# Fitting a minibinder to a CENP-V/GFA domain

The surface this binder covers on its target, a CENP-V/GFA domain-containing protein, is a patch of strands bordered by loops and a short helix. Exposed hydrophobic side chains lie there among polar and charged ones. All structures here are computed, and every verdict on binding comes from a prediction rather than a measurement.

Target sequence: MNSKSTLGSCLCGSVKVEALLPSKWVAHCHCTYCRRAHGAPLVTWAGFNSGDVIIQDPDAQLHWYESSPGAKRGSCAQCGTPMLFTSSRWPDEMHIARALLDDSLDKTPSMHVFYDTHVSWLDIKDNLPKKPIDT

Starting minibinder, 78 residues: NLKREALEALWALQREMHEKGVEMDRKKLPEIAKLINQSKYEEGLKLFRKFTKELRKKHPEFKEMFDEIERYFKELIQ

Modelled complex:
Amino acid sequence: MNSKSTLGSCLCGSVKVEALLPSKWVAHCHCTYCRRAHGAPLVTWAGFNSGDVIIQDPDAQLHWYESSPGAKRGSCAQCGTPMLFTSSRWPDEMHIARALLDDSLDKTPSMHVFYDTHVSWLDIKDNLPKKPIDT
Amino acid sequence: NLKREALEALWALQREMHEKGVEMDRKKLPEIAKLINQSKYEEGLKLFRKFTKELRKKHPEFKEMFDEIERYFKELIQ
Repeated sequence: MNSKSTLGSCLCGSVKVEALLPSKWVAHCHCTYCRRAHGAPLVTWAGFNSGDVIIQDPDAQLHWYESSPGAKRGSCAQCGTPMLFTSSRWPDEMHIARALLDDSLDKTPSMHVFYDTHVSWLDIKDNLPKKPIDT
Repeated sequence: NLKREALEALWALQREMHEKGVEMDRKKLPEIAKLINQSKYEEGLKLFRKFTKELRKKHPEFKEMFDEIERYFKELIQ
């Protein structure tokens, strides 16, 4: 029983992460950078304190790309899985793509952020708050 | 696959210290893991010894886990 942490992996298994629970937050991000980085209408992120996350990357496959000043996105160079996000806006946090983590987690998504750039072709009918940029 | 085993030992140590509420610098284990990922084993061992110096005194129950990780480092350095 491992109720104290959650595990995640890229598609090929070369890069793995463990994050200690509790997570800080879980939210759906609709920003255009997330959409482009993942080829997806939105990305659900789980936020953790960076000190709670240990990365296994024994083959040095984790590649970091600075997508905007102070913001870096980590992906597996072997299989392409986009996995991680860090930003100077949250200097002590590591954000992990929620879909890569164990199916159960201590939190469910609490909100949608950057909703003013959500795609027009996906209708979302949950009752979660849908916040524009910077709210 | 000694490198992967060392990383798994760090995960186990992190989980065990977290479960028992051990006070520690939480950024050090991720930093040590990063050094292992980068094959910087001598640098990693130095940081691990520094990190565990006071923990060995306060938490003798972790002695075997600390010793095991040092053994992995010594084997990787060879």

Each design edits the parent sequence, meaning the best binder so far, and an edit is carried forward only where stated.

## The loop and its flanking helices

Binder Arg26, in the loop after helix 1, forms a salt bridge with target Asp52. Would Arg26Phe be worth keeping?

Prediction: No, modelled binding declines. No reliable pose emerges, plausibly because phenylalanine cannot pair with the aspartate's negative charge.

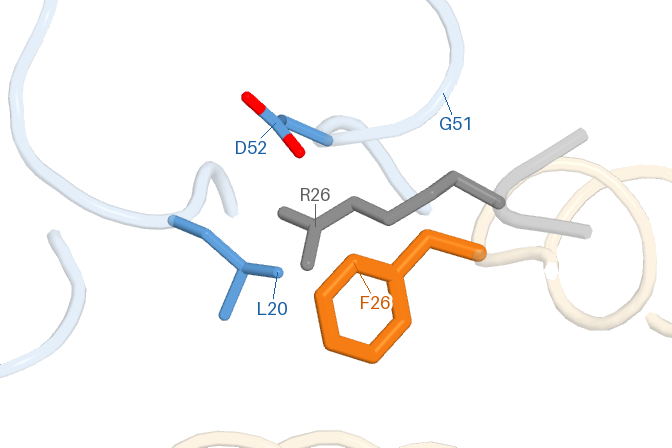
Arg26Phe is shown with the old side chain gray, the new one orange, and target Leu20, Gly51 and Asp52 blue. Here and below, any dashes link polar atoms that lie close in one sampled model; some don't hold up in repeat predictions, and the text doesn't count them.

Binder Pro30, in helix 2, rests against target Gly51 and Ile54. Does Pro30Phe outperform the parent sequence?

Prediction: It underperforms badly, and its placement is uncertain. Proline fits close to the glycine, probably leaving no room for an aromatic ring.

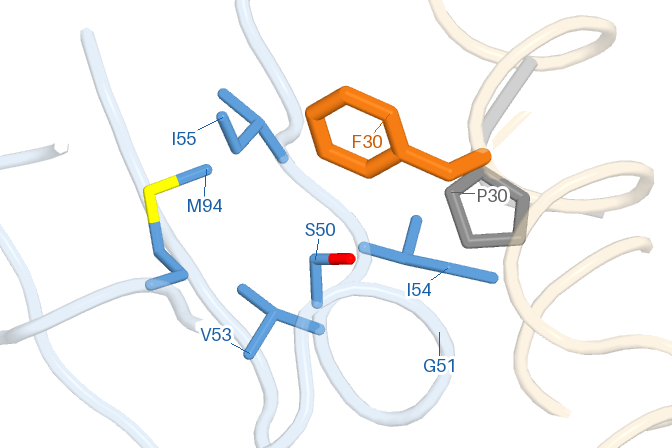
Pro30Phe is overlaid on the parent pose near target Gly51 and Ile54.

Binder Lys27, also in helix 2, forms a salt bridge with target Asp92. Is Lys27Leu enhancing, neutral or detrimental?

Prediction: Strongly detrimental. The complex is poorly defined, which may reflect the lost charge pair.

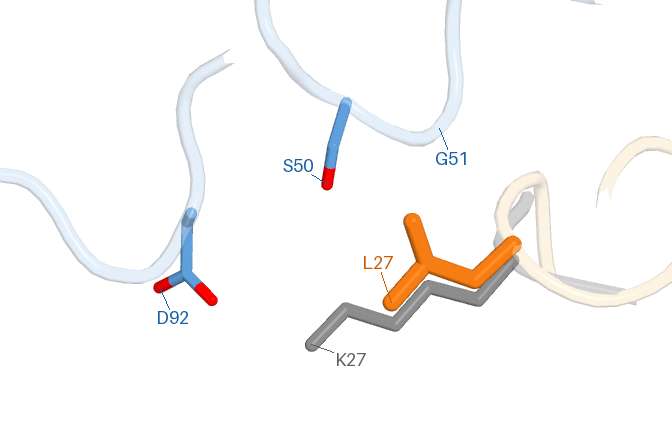
Lys27Leu is overlaid on the parent pose near target Ser50, Gly51 and Asp92.

Binder His18, in helix 1, lies against target Leu20. Is His18Gln worth pursuing?

Prediction: No, it is expected to bind worse and finds no dependable pose. Flexible glutamine may cover the leucine less well than a flat ring.

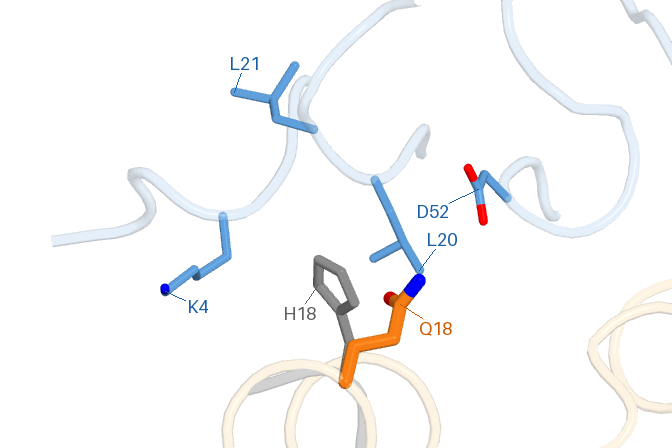
His18Gln is overlaid on the parent pose near target Lys4, Leu20 and Leu21.

Binder Met24, in the loop, makes no lasting contact with the target. Would Met24Trp be worth adopting?

Prediction: Yes, computed binding improves greatly. Tryptophan reaches target Leu20, and its broad ring probably shields that hydrophobic side chain from water. Met24Trp joins the parent sequence.

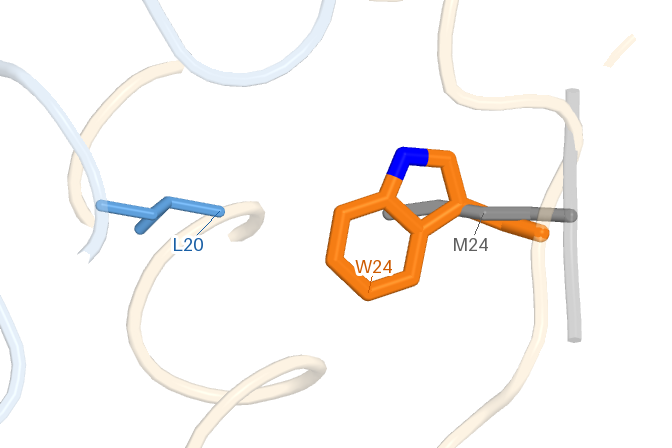
Met24Trp appears beside target Leu20.

## The second and third helices

Binder Thr52, in helix 3, has no consistent partner on the target. Does Thr52Ile beat the parent sequence?

Prediction: It falls far behind, with no trustworthy pose. The contacts do not explain this.

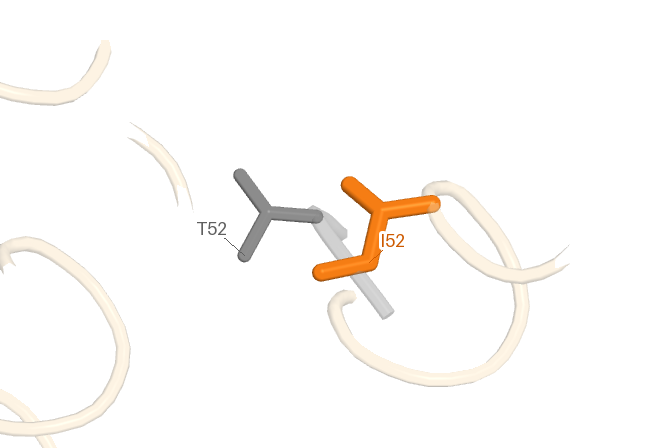
Thr52Ile is shown with no target residue close enough to draw.

Binder Leu29, in helix 2, only grazes target Ile54. Does Leu29Ile help, hurt or change nothing?

Prediction: It hurts greatly, and the docking is uncertain. Isoleucine branches next to the backbone, which may disturb the helix or its packing.

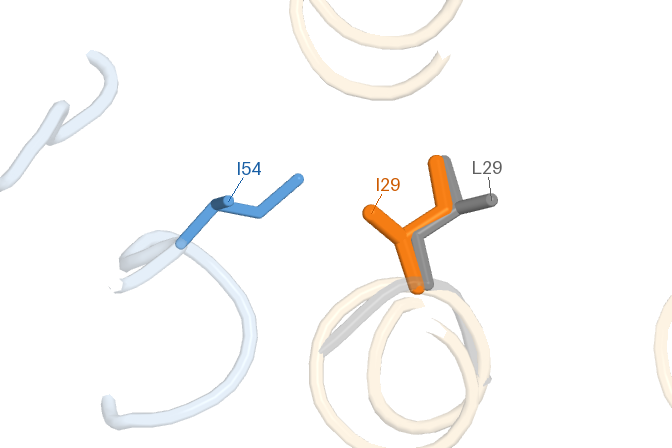
Leu29Ile is overlaid on the parent pose near target Ile54.

## The face of helix 1

Binder Lys3 lies against target Pro58 and hydrogen-bonds to its backbone. Is Lys3Thr worth pursuing?

Prediction: No, modelled binding is much weaker. Threonine keeps no stable contact with the target, probably because it is too short.

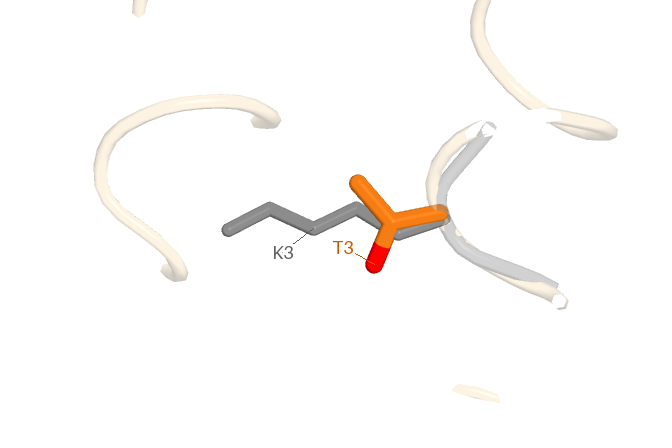
Lys3Thr is shown with the parent laid onto the new pose and no target residue near enough to draw.

In the current parent sequence, binder Arg15 only brushes target Asn2, Ser5, Glu18 and Leu20. Would Arg15Leu be worth keeping?

Prediction: Not especially; computed binding barely changes, and arginine stays. Leucine skims target Lys4, Ser5 and Leu20, apparently trading one set of light contacts for another.

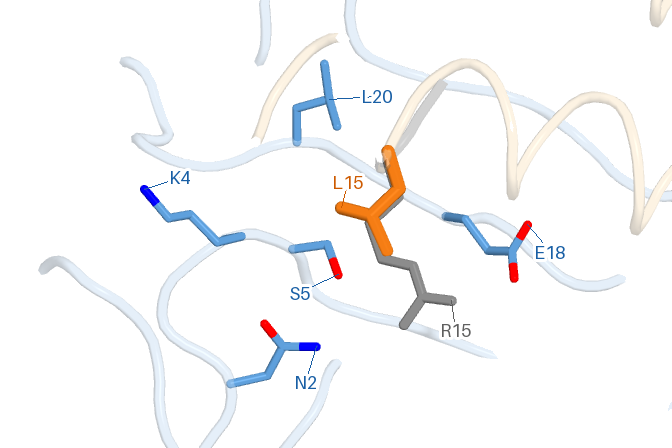
Arg15Leu appears among target Asn2, Lys4, Ser5, Glu18 and Leu20.

Binder Gln14 sits against target Leu20 and Ile54. Does Gln14Glu outperform the parent sequence?

Prediction: It does far worse and cannot be placed reliably. The shape hardly changes, so the likely cost is burying a charge against hydrophobic side chains.

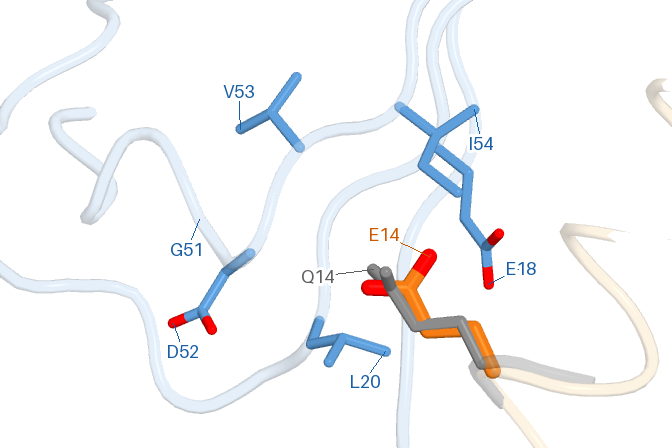
Gln14Glu is overlaid on the parent pose near target Glu18, Leu20, Asp52 and Ile54.

## In and around the loop

Binder Arg26 still pairs with target Asp52. Is Arg26Ile enhancing, neutral or detrimental?

Prediction: Highly detrimental, with no convincing pose. Like phenylalanine, isoleucine presumably suffers from offering the aspartate no positive partner.

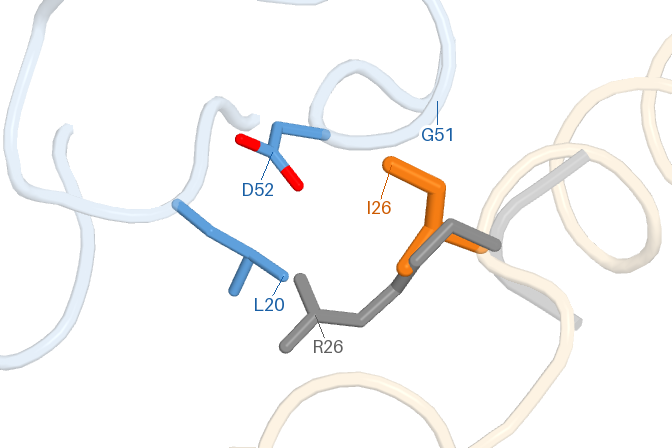
Arg26Ile appears near target Leu20, Gly51 and Asp52.

Binder Pro30 nestles against target Gly51. Is Pro30Ile worth taking further?

Prediction: No, expected binding drops sharply and the pose is unresolved. This bulkier replacement may also crowd the glycine, or the helix may need proline's rigid backbone near its start.

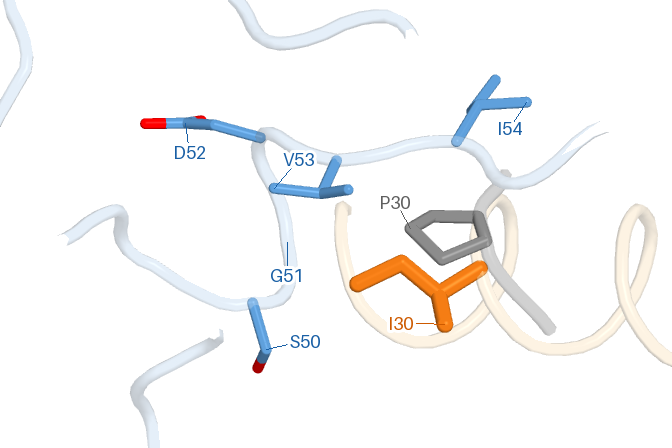
Pro30Ile is overlaid on the parent pose near target Gly51 and Ile54.

Binder Glu19, late in helix 1, leans on target Lys4. Would Glu19Asp be worth adopting?

Prediction: No, modelled binding declines steeply. Aspartate holds no steady contact, suggesting that reach matters even when charge is preserved. Binder Arg4 also leaves the vicinity of the like-charged target Lys16, without rescuing the design.

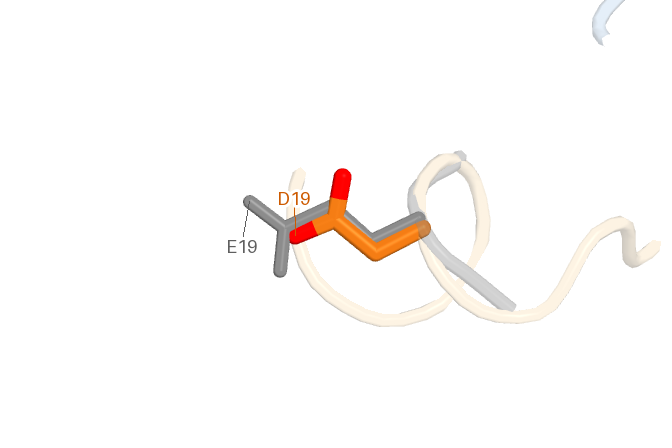
Glu19Asp is shown with the parent laid onto the new pose and no target residue near enough to draw.

Binder His18 touches target Leu20 and now also hydrogen-bonds to the backbone of target Leu21. Does His18Glu beat the parent sequence?

Prediction: It underperforms by a wide margin, with no clear docking. As with glutamine, losing the ring probably matters, and a charge beside the leucine may add to the cost.

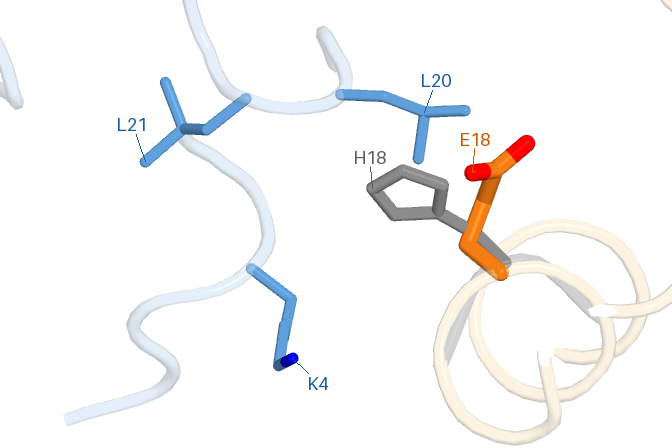
His18Glu is overlaid on the parent pose near target Lys4, Leu20 and Leu21.

Arg26His replaces the binder arginine that bridges to target Asp52. Is its effect favorable, neutral or unfavorable?

Prediction: Very unfavorable. Histidine settles on target Ser50 and Gly51, and the binder shifts. Binder Arg15 meets target Ile54, binder His18 hydrogen-bonds to target Asp52, and binder Trp24 meets target Gly51. These gains apparently cannot repay losing both the salt bridge and binder Lys3's hold on target Pro58.

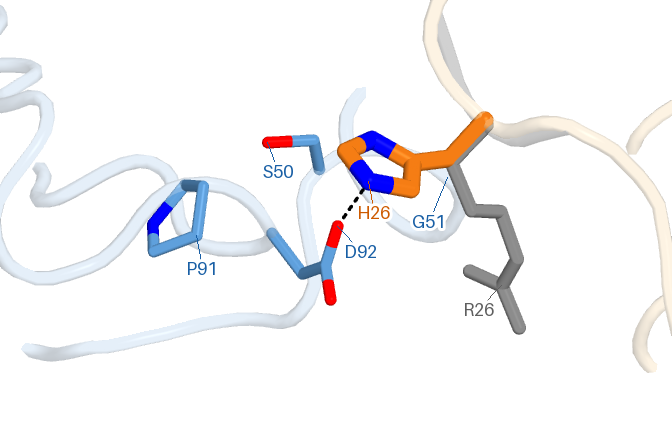
Arg26His appears near target Ser50, Gly51, Pro91 and Asp92, with the parent laid onto the new pose.

## The target's strands and Pro58 loop

Binder Lys3 contacts target Pro58 through packing and a backbone hydrogen bond. Is Lys3Phe worth pursuing?

Prediction: No, it is expected to bind far worse, and its position is uncertain. Phenylalanine is longer than threonine, but its side chain cannot donate a hydrogen bond, so the site probably needs both reach and a donor.

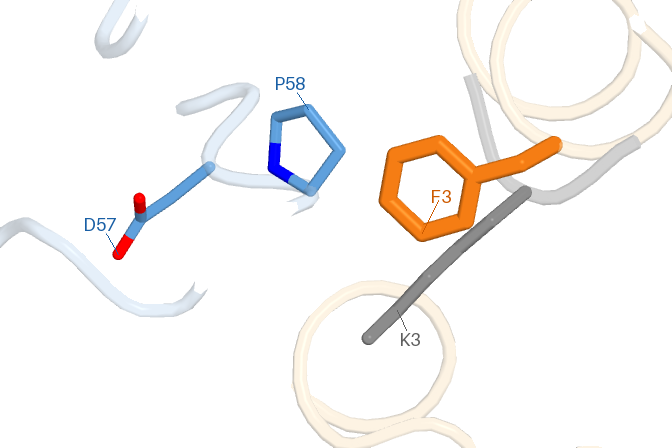
Lys3Phe appears beside target Asp57 and Pro58.

Binder Ala33, in helix 2, lightly touches target Ile54 and Ile55. Would Ala33Gln be worth keeping?

Prediction: No, computed binding falls greatly. Glutamine hydrogen-bonds to the backbone of target Ile55, but the binder moves and its Lys3 lets go of target Pro58. The larger side chain may push the binder out of place.

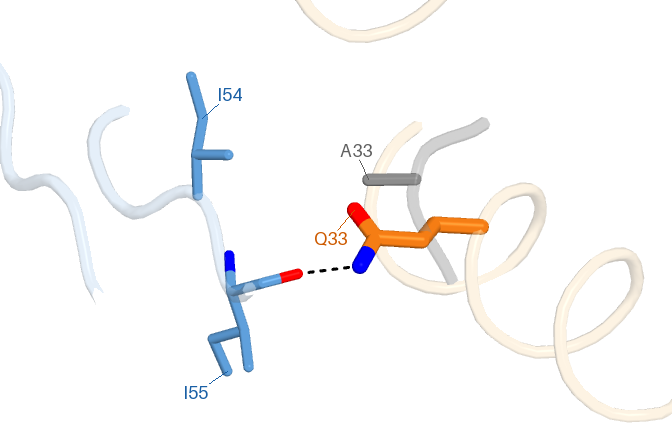
Ala33Gln appears beside target Ile54 and Ile55.

Binder Arg15 makes glancing contact with target Asn2, Ser5, Glu18 and Leu20. Does Arg15Tyr outperform the parent sequence?

Prediction: It fares much worse and lacks a reliable pose. Since leucine is tolerated, the rigid, bulky ring is a likelier cause than the lost charge.

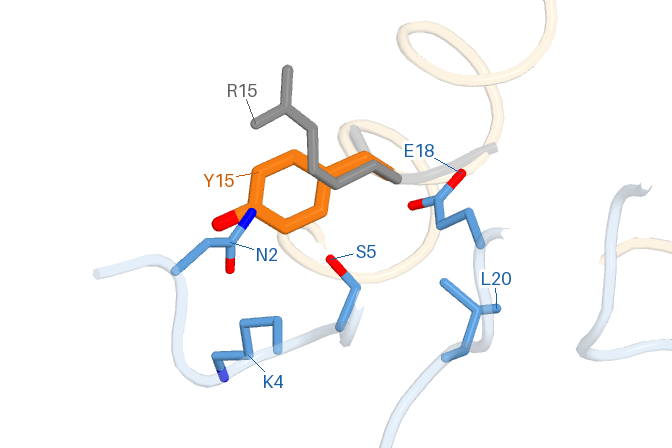
Arg15Tyr is overlaid on the parent pose near target Asn2, Ser5, Glu18 and Leu20.

Binder Trp11, in helix 1, presses against target Leu7 and Glu18 and hydrogen-bonds to the latter. Is Trp11Val enhancing, neutral or detrimental?

Prediction: Strongly enhancing. Valine fits against target Glu18, Ile54 and Gln56, while binder His18 gains contact with target Lys4. The smaller side chain probably lets the helix sit more snugly on the strands. Trp11Val is carried forward.

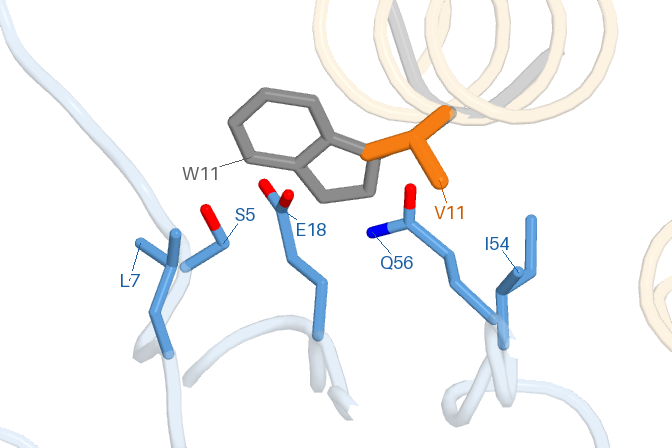
Trp11Val appears among target Leu7, Glu18, Ile54 and Gln56.

## The whole interface

The best design is Trp11Val/Met24Trp, predicted to bind far better than the start, with a confidently modelled interface.

Final sequence: NLKREALEALVALQREMHEKGVEWDRKKLPEIAKLINQSKYEEGLKLFRKFTKELRKKHPEFKEMFDEIERYFKELIQ

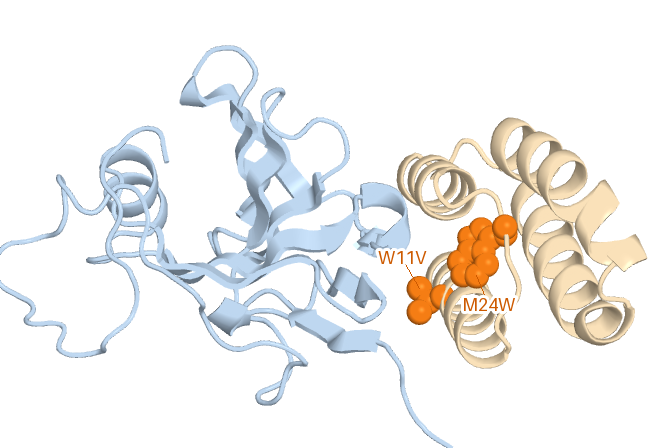
The final complex shows the target pale blue and the binder pale orange, with the Trp11Val/Met24Trp side chains as orange spheres.

The predictions favor close coverage of target Leu20 and Ile54. On the binder, that means a compact valine at 11, neutral glutamine at 14, histidine at 18 and a broad tryptophan at 24.

Around that center, they favor polar side chains with enough reach: binder Lys3 for target Pro58, binder Glu19 for target Lys4, and binder Arg26 for target Asp52. Binder Lys27 is also worth retaining, although its salt bridge is absent from the final model. Binder Arg15 pairs with target Glu18 in that model, though leucine is tolerated in the Met24Trp parent sequence.

Other modelled contacts are untested by edits. Binder Arg4 pairs with target Asp59, binder Leu7 covers target Gln56 and Pro58, and binder Asn37 hydrogen-bonds to the backbone of target Ile55 and Asp57.

The predictions disfavor added bulk at binder positions 30 and 33, tyrosine at 15, negative charge at 14 or 18, and shorter or hydrophobic substitutes for the side chains at 3, 19, 26 and 27 wherever tried. They also disfavor isoleucine at binder positions 29 and 52, even though the original residues there make little or no contact with the target.